Substitutions in a minibinder against AclJ

This site on AclJ, from Actinomycetes, posed a problem of mixed chemistry: a binder had to cover aromatic and aliphatic side chains while satisfying the polar and charged groups among them.

Target sequence: MNPLTPIARGLGKQPWLPRLAPAIVGFDRFLGKVTKGRVTMLGMAGLPELVLTVAGRKSGQPRSTPLLYVPHDGDYLIAGSNWGKPKPPVWTFNLAANPAASVNIRGRQHAVTARVAEGEERQALWQVMTRTWPAYDLYATRTDREIKIFVLSPAGSAR

Starting binder, 63 residues: QMLYGLTKEELIEIREATREMIEEMLEKYGDGDDDDDDPKAEIVFNKLYTIYEEVKEELEARQ

Modelled complex:
Amino acid sequence: MNPLTPIARGLGKQPWLPRLAPAIVGFDRFLGKVTKGRVTMLGMAGLPELVLTVAGRKSGQPRSTPLLYVPHDGDYLIAGSNWGKPKPPVWTFNLAANPAASVNIRGRQHAVTARVAEGEERQALWQVMTRTWPAYDLYATRTDREIKIFVLSPAGSAR
Amino acid sequence: QMLYGLTKEELIEIREATREMIEEMLEKYGDGDDDDDDPKAEIVFNKLYTIYEEVKEELEARQ
Repeated sequence: MNPLTPIARGLGKQPWLPRLAPAIVGFDRFLGKVTKGRVTMLGMAGLPELVLTVAGRKSGQPRSTPLLYVPHDGDYLIAGSNWGKPKPPVWTFNLAANPAASVNIRGRQHAVTARVAEGEERQALWQVMTRTWPAYDLYATRTDREIKIFVLSPAGSAR
Repeated sequence: QMLYGLTKEELIEIREATREMIEEMLEKYGDGDDDDDDPKAEIVFNKLYTIYEEVKEELEARQ
């Protein structure tokens, strides 16, 4: 009996697969189980995701984007990867123009101020990002631009 | 370790399933000129890629 087909495609292929992943909808839950909670931490609690809201550079209207983040020293790290394409994501231009923004994390909204990490700091924070999200190294191989890391500091935080 | 209770055969199946999904998502979202970006597509990709790397590393460790 097969270990043979991709889990996301198969129903009825392996006895344990149909019981654990009863549809494509349940795939994330199945992965959470077999990964001993890694996917659960990523999916259920919303901890690795925030919703960034920043005014559009041209329109001035609020624009919201769900993003992965890494908490670091009281700040939130986000990166303008756009799959490693040559063009950065639009939100990076909006955030550079309007650094006073907000994030929603697990239903709670926080006012933040954004800055771009540069030089040695950027390189250190890249290691922090990739330790959690190894795909950022893949994105970096796909483009010649330096993927920007934005550091989001909560309003009223101490230095 | 997150993958402790899985057999080698189960790990291989997960590695191949995640690799196939990763390749499909890169082709659909990573190579287009204009991302008609599903707001969650890159998030899902990062999660799949993390699983793929963990399974790949575990299989290598068992060799």

All structures and binding outcomes here were computational estimates, and none was measured. The binder's second helix made most of the starting contacts, assisted by the first helix and the connecting loop. Each candidate was built on, and compared with, the best design so far, called the template.

Candidate 1. E42->Y replaced a second-helix glutamate that hydrogen-bonded to target S81, Y139 and the backbone of W83. The predicted effect on binding, judged against the template, was a reduction. Tyrosine lay against target L68, W83 and Y139 but kept only the bond to S81, suggesting that extra packing could not repay the lost polar network.

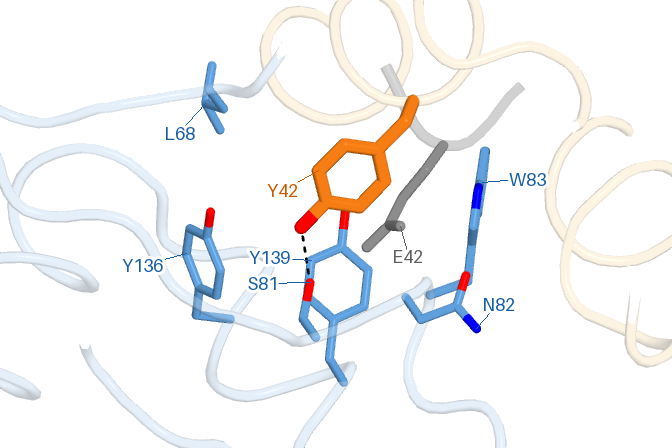
E42->Y, with the old side chain gray, the new one orange, and target residues including S81, W83 and Y139 blue. Here and below, any dashes link polar atoms that lie close in one sampled model; only those that persist from model to model count as bonds in the text.

Candidate 2. E54->R reversed the charge of a second-helix residue with no stable target contact. Introduced into the template, it produced no net change in computed binding. Arginine hydrogen-bonded to the backbone of target M44, perhaps too peripheral a bond to matter.

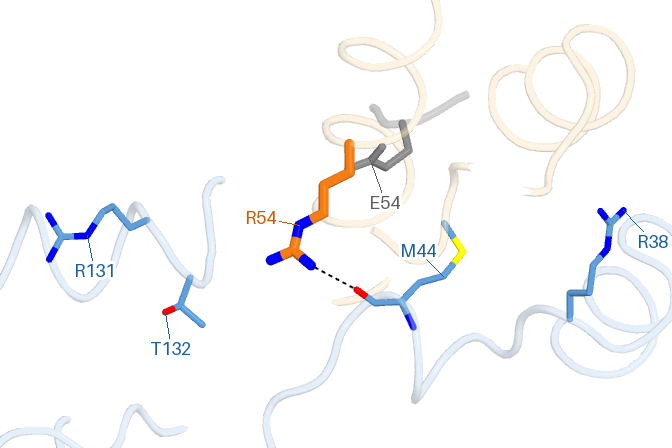
E54->R with target R38, M44, R131 and T132.

Candidate 3. I43->L and F45->W altered the second helix, where I43 touched target E49, P66, L67 and L68, and F45 touched target W83, A135, L138 and Y139. Computational scoring placed the pair far below the template. No reliable bound arrangement emerged, so new contacts could not be read. Altered branching or a larger ring may have spoiled a close fit, but neither was tested alone.

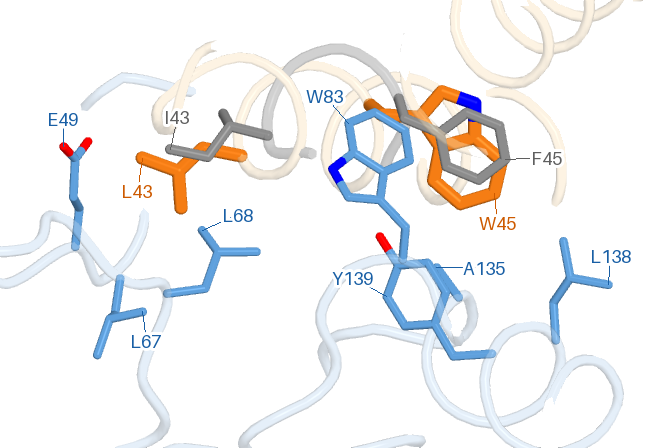
I43->L and F45->W with target residues including L67, L68, W83 and Y139.

Candidate 4. E13->L changed a first-helix residue that grazed target L4, and D35->G a loop residue with no lasting partner. In the calculations, the pair appeared to be neutral. Leucine only brushed target F30, and glycine target N82, probably burying too little surface to help.

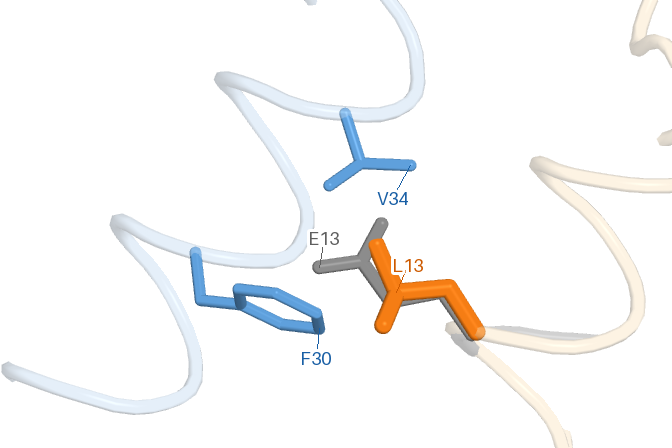
E13->L with target F30 and V34, the old binder overlaid on the new pose.

Candidate 5. K47->V replaced a second-helix lysine that formed a salt bridge with target E49. With this substitution, the target was expected to be held more tightly. The binder shifted, valine settled against target V39, P48 and W133, and binder L6 and I14 reached target F30. These nonpolar surroundings probably suited valine well enough to outweigh the lost salt bridge. This candidate became the template.

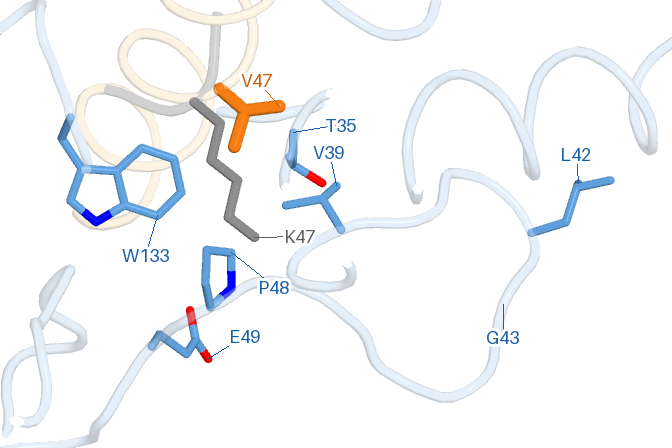
K47->V with target residues including V39, P48, E49 and W133.

Candidate 6. Y4->E replaced a loop tyrosine resting on target R29 and K33, while E13->A removed a glutamate now paired with target R19. Modelled binding was examined, and the result was parity with the template. The binder moved and neither new residue found a steady partner, so the old contacts seemed dispensable.

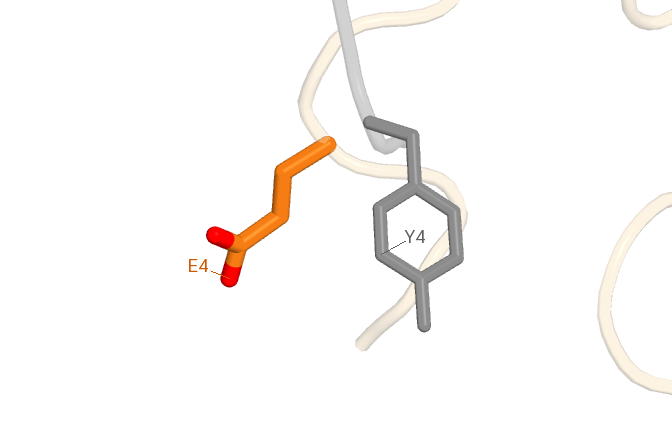
Y4->E, the old binder overlaid on the new pose, with no target residue near enough to draw.

Candidate 7. Y4->E, removing the same tyrosine, was combined with V47->P at the valine touching target V39, P48 and W133. The predicted effect on binding was a large reduction. Proline met target L47 and W133, glutamate skimmed target R38, and the repositioned binder lost its salt bridge from D31 to target R142. Proline lacks a backbone NH and may have distorted the second helix, although it was not tested alone.

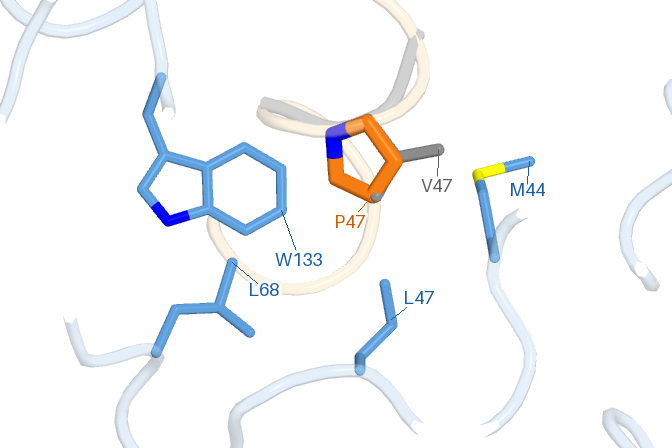
V47->P with target M44, L47, L68 and W133, the old binder overlaid on the new pose.

Candidate 8. D38->S changed a loop aspartate in marginal contact with target L4. Placed in the template, it left computed binding essentially unchanged. A backbone hydrogen bond to target W83 appeared, but the binder shifted and its K40 lost the salt bridge to target E49, possibly an even trade.

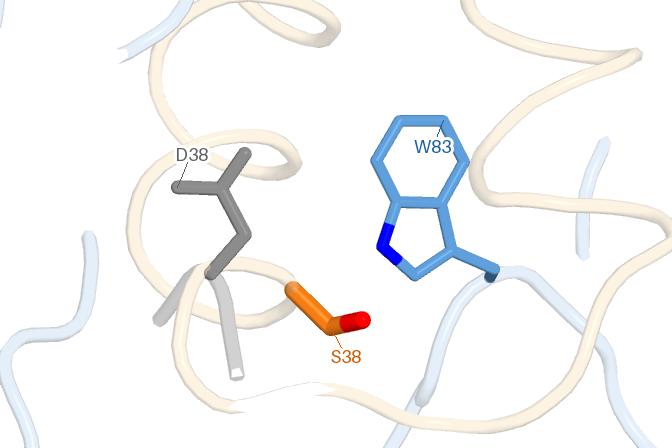
D38->S with target W83, the old binder overlaid on the new pose.

Candidate 9. N46->H replaced a second-helix asparagine that touched target L68 and hydrogen-bonded to Y139. The prediction placed it about level with the template. Histidine kept those contacts and also reached target W133, A135 and Y136. Packing lost elsewhere, on target F30 and P48, may have offset the wider coverage.

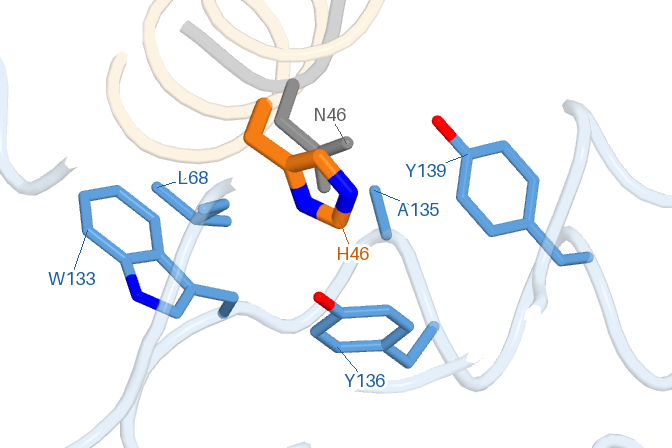
N46->H with target L68, W133, A135, Y136 and Y139.

Candidate 10. K40->E and T50->R changed the second helix, where K40 paired with target E49 and touched P66, and T50 rested on target P134. As modelled, the pair appeared neutral. In a shifted pose, glutamate met target W16 and P66 without the salt bridge, while arginine lay along target W133 and P134. Opposing effects could have cancelled, or both could have been small.

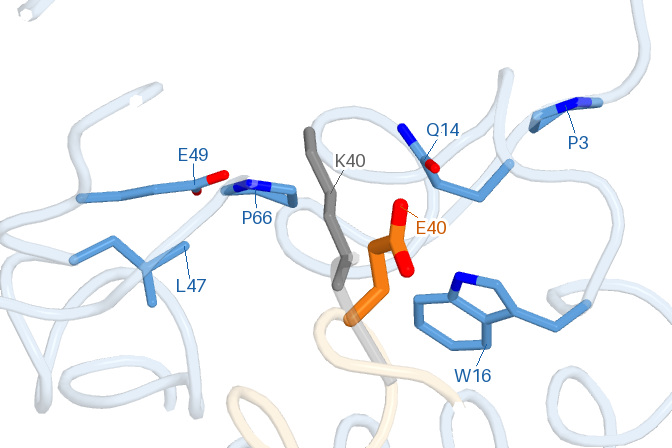
K40->E with target residues including W16, E49 and P66.

Candidate 11. D38->K changed the loop residue near target L4, and F45->Y added a hydroxyl to the ring seated among target W83, A135, L138 and Y139. Had both been adopted, the target would have been held far more weakly, by prediction. Lysine engaged target W83, while tyrosine hydrogen-bonded to target R142 but left A135 and L138 as the binder moved. The hydroxyl may have drawn the ring from its nonpolar seat, though the lysine could not be excluded as the cause.

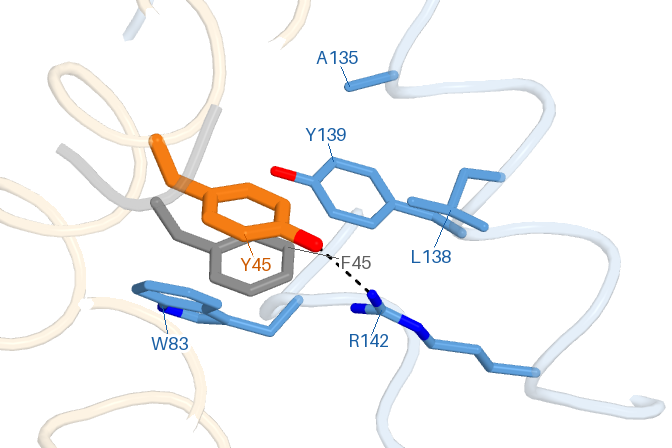
F45->Y with target W83, A135, L138, Y139 and R142.

Candidate 12. I51->L reshaped a second-helix side chain lying on target L31 and V34. When predicted binding was examined, the result was parity with the template. Leucine kept only L31, and the shifted binder exchanged contacts on target F30 for others on F27, apparently swapping comparable hydrophobic surfaces.

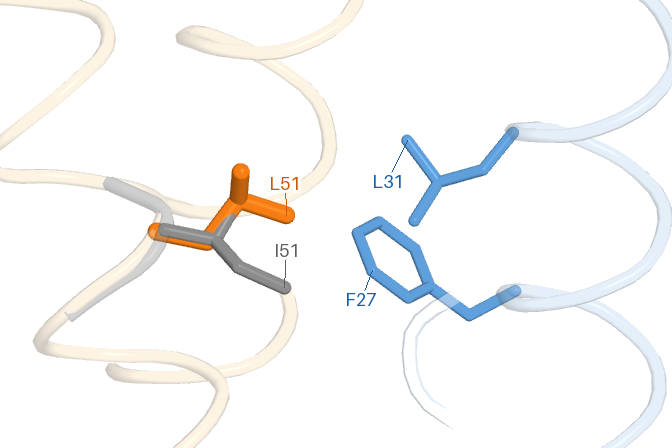
I51->L with target F27 and L31, the old binder overlaid on the new pose.

Candidate 13. E13->L removed the salt bridge to target R19, and K40->R replaced the lysine contacting target E49 and P66. The predicted effect on binding, judged against the template, was an improvement. The pose shifted, and arginine kept the E49 salt bridge while packing against target L47, E49 and P66. Leucine merely grazed target V34. The arginine's broader contact offered a plausible explanation, but neither substitution was isolated. Both were carried into the new template.

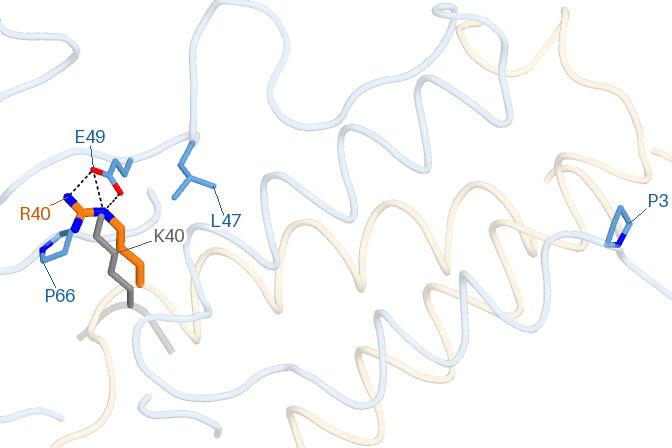
K40->R with target P3, L47, E49 and P66.

Candidate 14. V47->A trimmed the valine now resting on target P48 and W133. Introduced into the template, it produced a loss in computed binding. Alanine scarcely reached target L47 and W133, and binder R40 lost contact with target L47. A lone methyl group was probably too small for this patch.

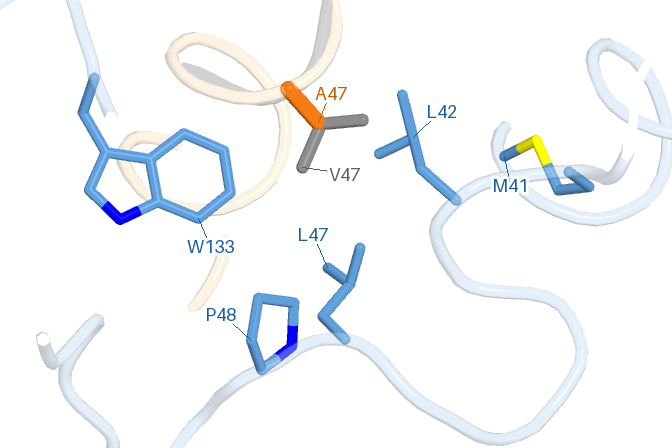
V47->A with target residues including L47, P48 and W133.

Candidate 15. M21->T shortened a first-helix methionine lying against target L11 and F27. Computational scoring put it roughly level with the template. Threonine made no persistent contact, suggesting that the methionine's packing had contributed little.

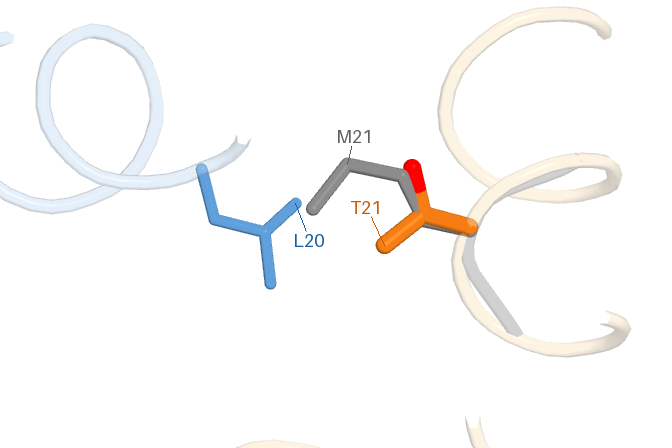
M21->T with target L20, the old binder overlaid on the new pose.

Candidate 16. E42->V replaced the glutamate hydrogen-bonded to target S81, Y139 and the W83 backbone. In the calculations, it appeared to compromise binding severely. Valine touched only W83, the pose shifted, and binder G32 lost its backbone bond to target K85. As with tyrosine, loss of the carboxylate's hydrogen bonds was the likely cause.

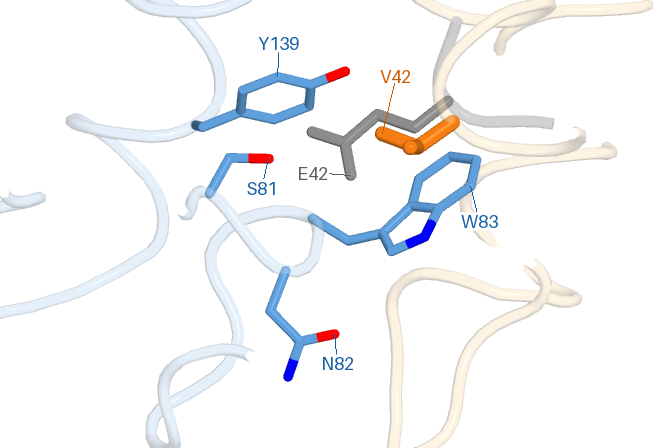
E42->V with target S81, N82, W83 and Y139.

The best design was candidate 13, which carried E13->L, K40->R and K47->V. It had a confidently modelled interface and was predicted to bind far better than the starting binder.

Final sequence: QMLYGLTKEELILIREATREMIEEMLEKYGDGDDDDDDPRAEIVFNVLYTIYEEVKEELEARQ

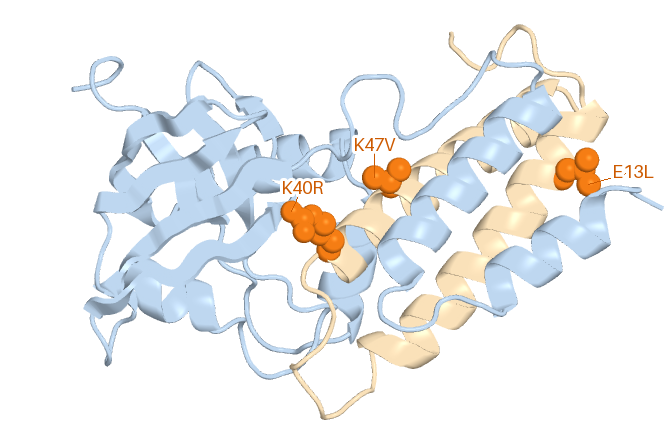
The final complex, with the target pale blue, the binder pale orange and side chains differing from the start as orange spheres.

The predictions favored an interface carried by the binder's second helix. They preferred glutamate at position 42, bonded to target S81, W83 and Y139, and a compact hydrophobe at 47, where valine outperformed lysine and alanine beside target P48 and W133. Arginine at 40, paired with target E49, was favored in combination with leucine at 13. Binder I43, on the target strand at P66 to L68, and F45, among target W83, A135, L138 and Y139, seemed best retained, although they were changed only in double substitutions. Position 46 accepted asparagine or histidine, both bonded to target Y139. The predictions argued against tyrosine or valine at 42 and, less directly, against proline at 47 or a larger or more polar ring at 45. Contacts gained or lost at the periphery generally made little difference to computed binding.